Designing a Minibinder Against NusB

A phenylalanine, flanked in sequence by an aspartate and a second phenylalanine, offers its aromatic ring at a site on transcription antitermination protein NusB from Alphaproteobacteria. What should a 71-residue helical minibinder place against it and its neighbours? All structures and binding outcomes here are computed predictions, not measurements.

Target sequence: MSAPLPTSRRAAARLAAVQALYQLSEGAHEAREVIDQFVSVRTTEAGEGGMRPDADRGFFGELVEGSDSHRAELQPILEVALAGRTWDRVDRLVKAILLAAAYELRFRPDVPARVAINEYVEIAHDFFDQGEPGFINSVLDRVARTTRAAEFGP

Starting binder sequence: MEELLKELLKAFERFAKKNPKKRKTTIRWARMFFTFFLLNPEGTEDFYKNFPDPEMKEYMLKEFDKILKKL

The binder meets the target mainly through its second helix, with further contacts from its third helix and loops. Every substitution is in the binder. Each variant is made from, and compared with, the best design so far, which we call the template.

Problem: Would T25S together with F47W be a step backward for this binder?

Solution: Yes, predicted binding worsens sharply. In the template's second helix, Thr25 lies against target Phe127, Phe128 and Asp129 and hydrogen-bonds to that aspartate. In its third helix, Phe47 rests on target Tyr22. Serine removes a methyl group and tryptophan adds bulk, but the variant has no reliable placement on the target, and we cannot separate the two effects.

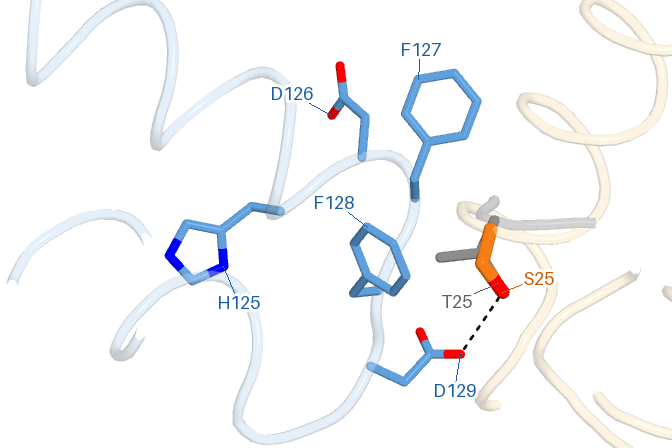
T25S near target Phe127, Phe128 and Asp129, with the old side chain in gray, the new one in orange and target residues in blue. Dashes in these pictures mark polar contacts in a single prediction; only those that persist from model to model count as bonds in the text.

Problem: Suppose we introduce F47L alone. What happens to binding?

Solution: It is predicted to fall steeply, and no trustworthy complex emerges. Leucine is still hydrophobic, but it is smaller and lacks a flat face. The inference is that greasiness alone cannot replace the fit of the binder's ring against target Tyr22.

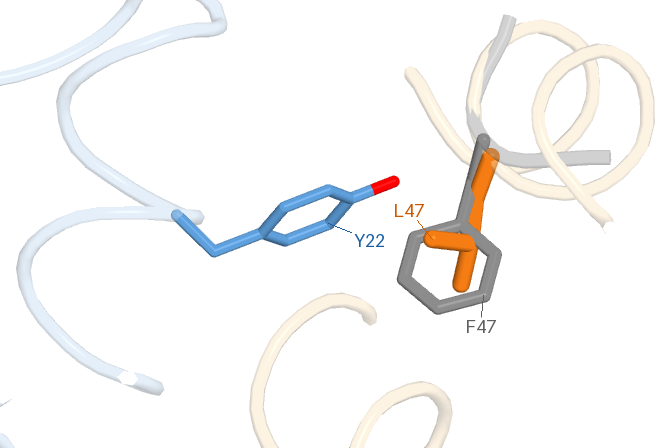
F47L beside target Tyr22.

Problem: Should we expect M32H to boost binding?

Solution: No, expect essentially no change. Binder Met32, in the second helix, reaches target Gln19, Tyr22, Leu93 and Phe127. Histidine gives up Leu93, keeps the others and hydrogen-bonds to Gln19. Elsewhere, binder Phe36 gains target Tyr22, while binder Arg31 leaves target Glu48 and binder Asn40 loses its hydrogen bond to target Glu26. Gains and losses may cancel, and the template stays.

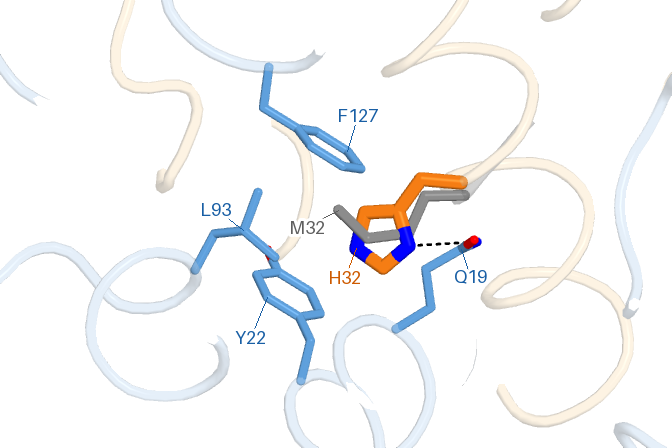
M32H among target Gln19, Tyr22, Leu93 and Phe127.

Problem: Where does the variant with L38E and F47E stand relative to the template?

Solution: Far behind in predicted binding, with no dependable pose. Binder Leu38, in the second helix, normally covers target Val41, and Phe47 covers target Tyr22. Burying a carboxylate at either contact would cost it favorable interactions with water. That is a plausible penalty, though we cannot apportion it.

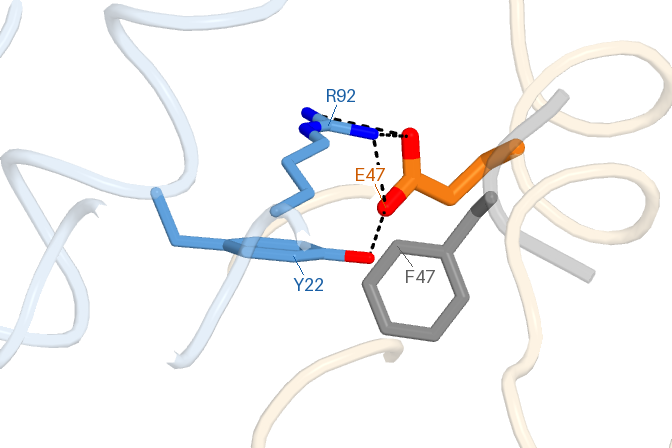
F47E near target Tyr22 and Arg92.

Problem: Would F36L set this binder back?

Solution: Yes, the prediction is much worse. Binder Phe36, in the second helix, lies against target Gln23 and Glu26, whereas the leucine variant cannot be placed with confidence. Even polar side chains have carbon stems that a ring can cover, and leucine may lack the reach and shape to do so.

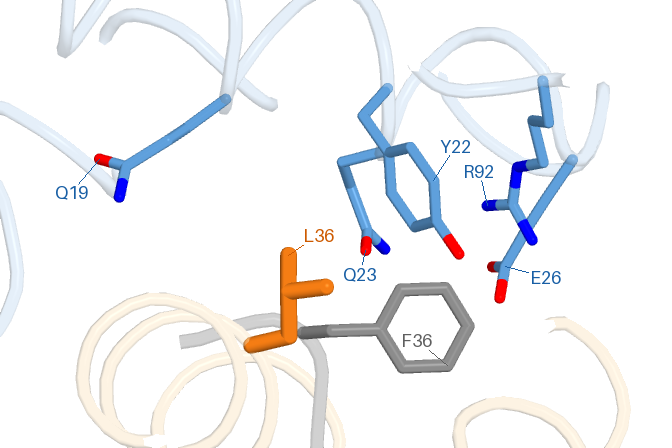
F36L near target Tyr22, Gln23 and Glu26.

Problem: We introduce F34M. What does binding do?

Solution: In the model, it stays put. Binder Phe34, in the second helix, only grazes target Val41, while the flexible methionine settles against Thr44 and Gly47 in a target loop. Binder Arg31 loses its contact with target Glu48. This part of the interface seems able to rearrange at little cost, and we keep the template.

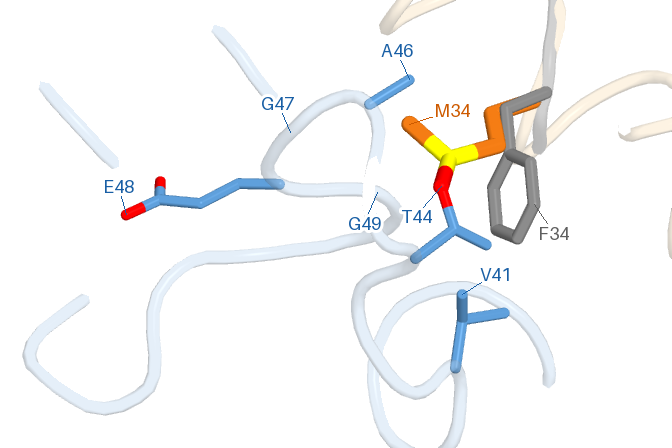
F34M beside target Val41, Thr44 and Gly47.

Problem: Should we expect a boost from R28K combined with F36M?

Solution: No, expect a decline. Binder Arg28, in the second helix, contacts target Asp126 and Phe127 and forms a salt bridge with the aspartate. Lysine preserves all of this. Methionine at binder position 36 keeps target Gln23 but loses Glu26. The missing ring is the more visible suspect, although the pair does not isolate it.

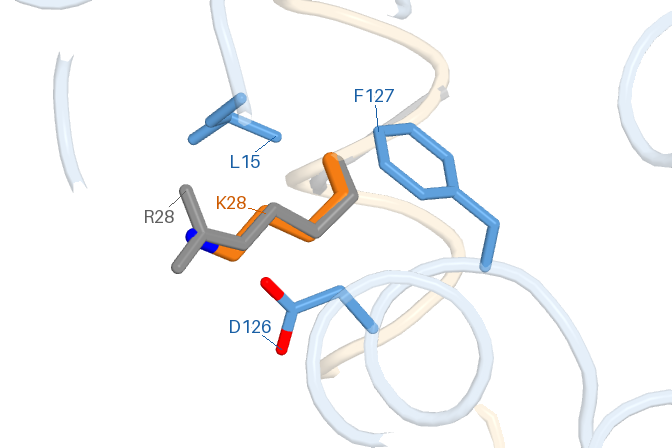
R28K beside target Asp126 and Phe127.

Problem: How does the R31E variant compare with the template?

Solution: Their predicted binding is about level. Binder Arg31, in the second helix, rests against target Glu48, and glutamate contacts Gly47, Glu48 and Gly49 despite the like charge. Binder Thr25 trades target Phe128 and Asp129, hydrogen bond included, for Asp126, while binder Asn40 gains a hydrogen bond to target His29. A positive charge at position 31 appears dispensable, but the template stands.

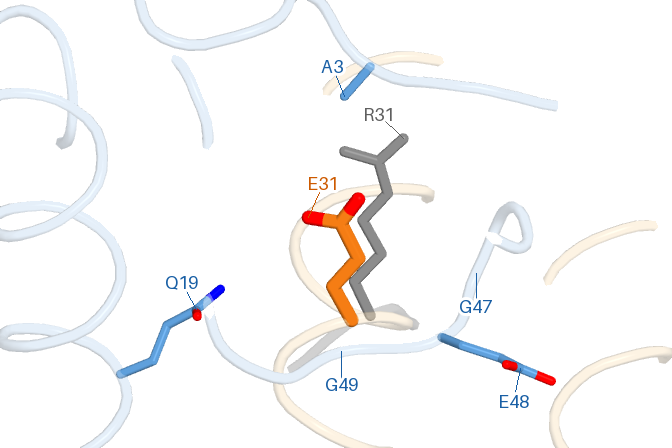
R31E beside target Gly47, Glu48 and Gly49.

Problem: Would P52K be a step backward?

Solution: Yes, a large one by prediction. Binder Pro52 sits in a loop against target Phe128. Lysine leaves that ring, contacts target Asp91 and Glu132, and forms a salt bridge with Glu132. An exposed ion pair competes with water, and it probably cannot repay the loss of proline's compact packing and backbone rigidity.

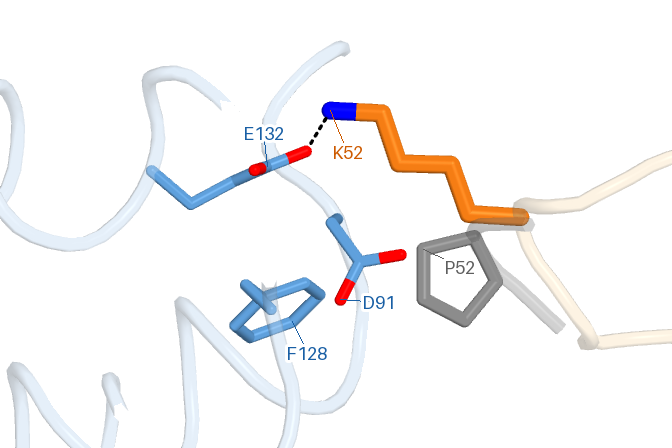
P52K among target Asp91, Phe128 and Glu132.

Problem: Suppose we introduce F36Y and L39I together. What happens to binding?

Solution: Predicted binding increases, and this variant becomes the template. Binder Tyr36 keeps the ring against target Gln23 and Glu26 and also contacts Tyr22. Its hydroxyl may suit these polar surroundings. Further along the same helix, binder Leu39 touches target Gln23, His29, Val34 and Gln37, and isoleucine, branched nearer the backbone, exchanges Val34 for Phe38. Both substitutions carry forward, and the credit belongs to the pair.

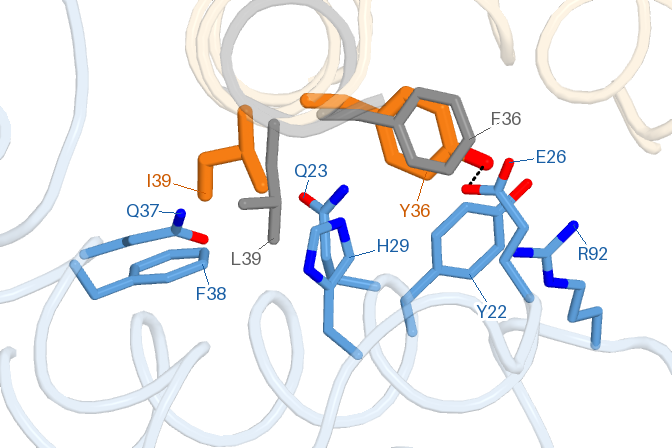
F36Y and L39I among target Tyr22, Gln23, Glu26, His29, Gln37 and Phe38.

Problem: Is T35N likely to boost binding?

Solution: No, a decline is predicted. Binder Thr35, in the second helix, packs against target Phe38 and Gly50 and hydrogen-bonds to the Gly50 backbone. Asparagine retains that bond and Phe38, shifts its packing from Gly50 to Gly49, and adds a backbone hydrogen bond with target Gln23. The contacts do not explain the decline, though threonine's methyl may suit Phe38 better than an amide does.

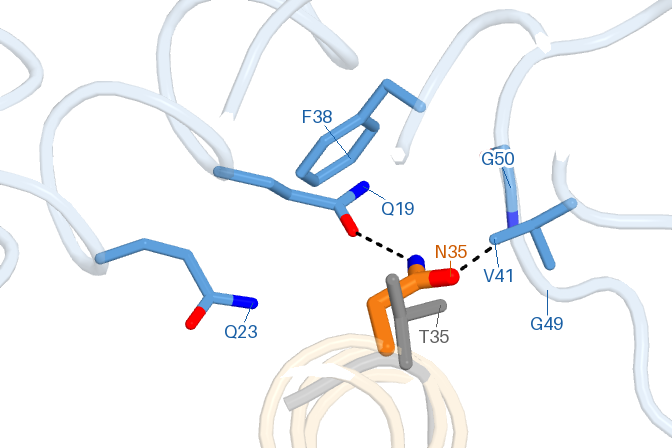
T35N near target Gln23, Phe38, Gly49 and Gly50.

Problem: Where does N50Y with P52M stand against the template?

Solution: Far behind, says the prediction, which finds no convincing pose. Binder Asn50, in a loop, only brushes target Tyr22, Asp91 and Arg92, while Pro52 meets target Phe128. Both replacements are larger, and methionine also frees the backbone. Either could disturb the loop.

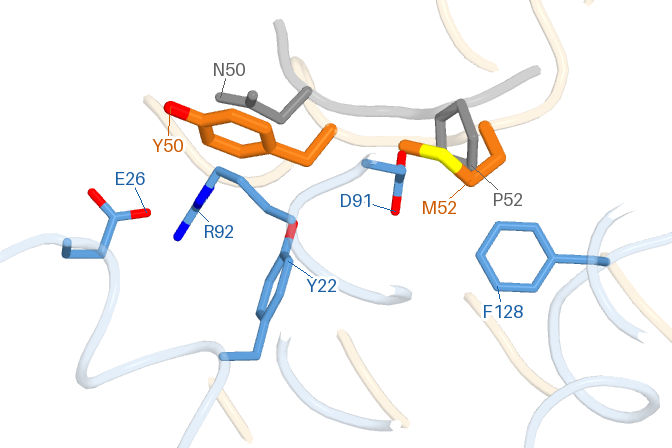
N50Y and P52M near target Tyr22, Asp91, Arg92 and Phe128.

Problem: Would W29V move this binder backward?

Solution: Yes, predicted binding worsens greatly, and the binder's placement becomes uncertain. Its Trp29, in the second helix, covers target Leu93 and Phe127 and hydrogen-bonds to the Phe127 backbone. Valine has neither the broad indole surface nor its hydrogen-bond donor, so it probably removes an anchor.

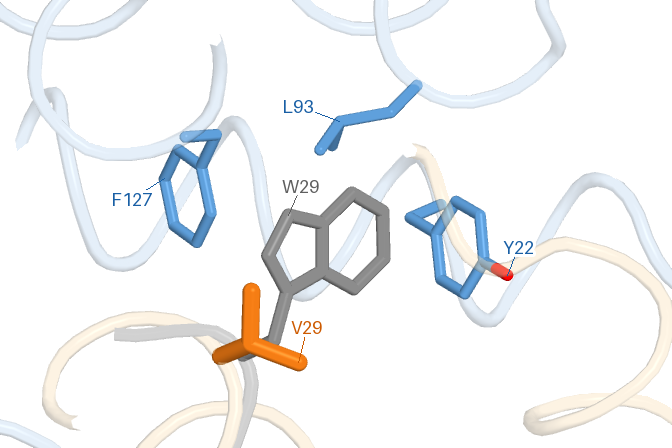
W29V near target Tyr22, Leu93 and Phe127.

Problem: We introduce F34M alongside F47V. What happens to binding?

Solution: It drops sharply in the prediction, leaving no credible complex. In the current template, binder Phe34 contacts target Gly49, and Phe47 still meets target Tyr22. Because F34M alone was neutral on the earlier template, suspicion falls on the small valine replacing the ring at position 47.

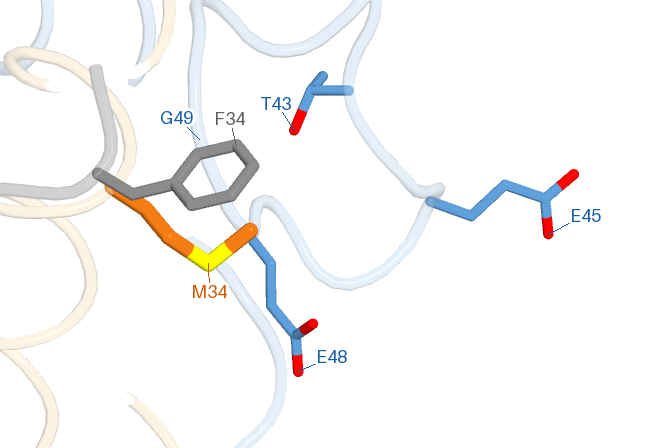
F34M near target Glu48 and Gly49.

Problem: Should we expect P52A to improve binding?

Solution: No, expect a decline. Alanine still touches target Phe128, as proline does, but binder Phe34 loses target Gly49 and binder Tyr36 loses target Glu26. The setback is milder than lysine's on the earlier template. Perhaps staying on Phe128 helps, while proline's rigidity also holds the binder in register.

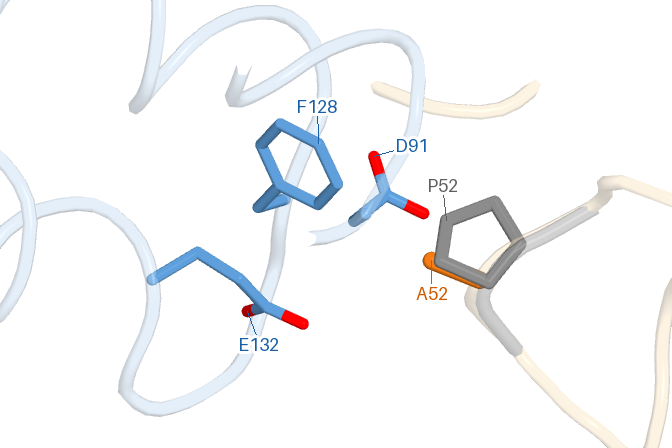
P52A near target Asp91, Phe128 and Glu132.

Problem: Where does N50V alone stand relative to the template?

Solution: Far behind in modelled binding, without a reliable pose. Binder Asn50's faint contacts with target Tyr22, Asp91 and Arg92 do not account for so large a loss. Asparagine can adopt loop conformations that valine disfavors, so its role may be to shape the binder.

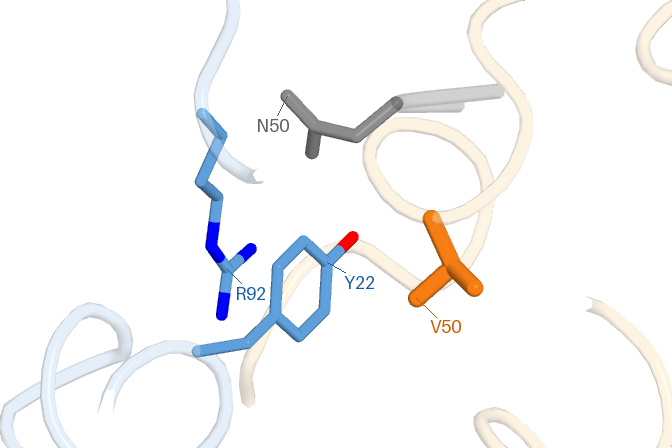
N50V, laid onto the template's pose, near target Tyr22 and Arg92.

Problem: Would F47L be a step backward on the current template?

Solution: Yes, predicted binding is again much worse. This time there is a pose to inspect, and leucine does touch target Tyr22. Binder Thr35 gains target Gly49, but binder Tyr36 loses target Glu26 and binder Ile39 loses target His29. Phenylalanine's particular shape may therefore support the seating of the second helix as well as its own contact.

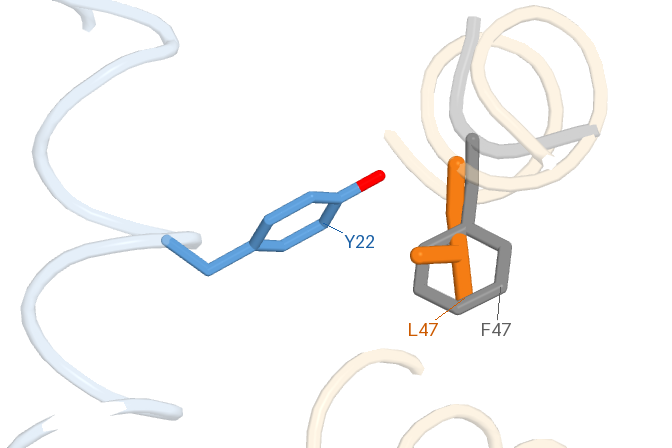
F47L against target Tyr22.

Problem: Suppose we introduce N40S. What happens to binding?

Solution: It is predicted to increase, and this variant becomes the template. Binder Asn40, in the loop after the second helix, hydrogen-bonds to target Glu26, and serine does the same. The contacts alone do not explain the gain. A shorter side chain might make that bond with less strain.

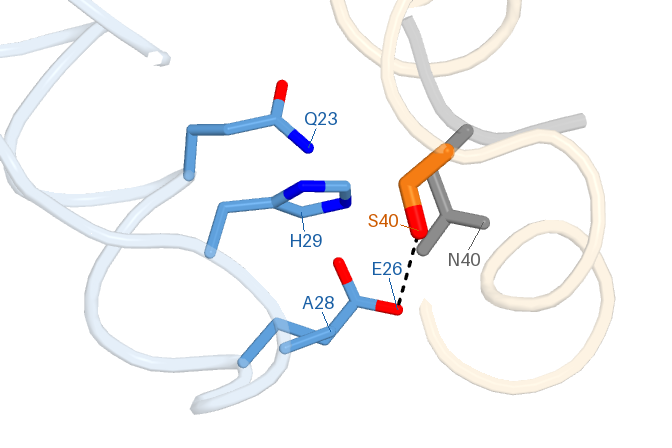
N40S near target Gln23, Glu26 and His29.

Problem: Should we expect R28G to boost binding?

Solution: No, a decline is the forecast. Glycine scarcely reaches target Asp126 and Phe127, so arginine's packing and salt bridge disappear, and binder Arg31 also loses target Glu48. Glycine tends to loosen a helix too, which may add to the cost. The template keeps Arg28.

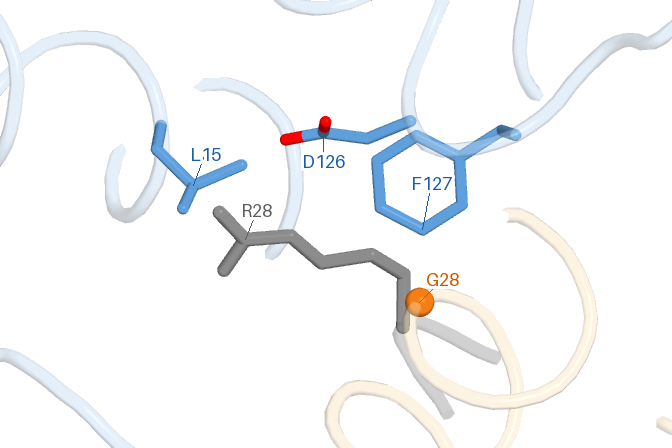
R28G near target Asp126 and Phe127.

The best design overall carries F36Y, L39I and N40S. It is predicted to bind better than the starting binder, with a confidently modelled interface in which binder Tyr36 also hydrogen-bonds to target Arg92.

Final binder sequence: MEELLKELLKAFERFAKKNPKKRKTTIRWARMFFTYFLISPEGTEDFYKNFPDPEMKEYMLKEFDKILKKL

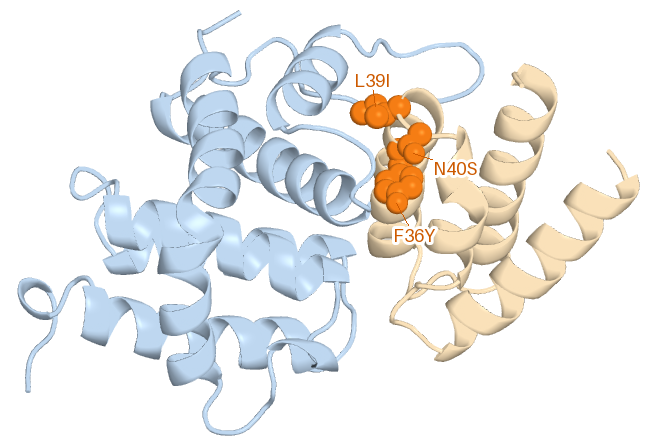
The final complex, with the target in pale blue, the binder in pale orange and the side chains that differ from the start as orange spheres.

So what does this target want from a binder? The predictions favor aromatic side chains at three binder positions: tryptophan at 29 against target Leu93 and Phe127, phenylalanine at 47 against target Tyr22, and a ring at 36 across target Gln23 and Glu26. The preferred combination pairs Tyr36 with Ile39, which reaches target His29, Gln37 and Phe38.

Around these, they favor a long, positive side chain at binder position 28 for target Asp126, threonine at 35 for target Phe38 and the Gly50 backbone, and a small hydrogen-bond donor, serine, at 40 for target Glu26. In the binder's later loop, they favor keeping Asn50, and Pro52 against target Phe128. Binder Thr25 and Leu38 remain, but neither is tested alone. Binder positions 31, 32 and 34 each tolerate the one alternative tried.

The predictions argue against replacing the three key rings with aliphatic side chains, stripping position 28 to glycine, or altering the loop at 50 and 52. They also caution against trading a snug fit for an extra salt bridge or hydrogen bond.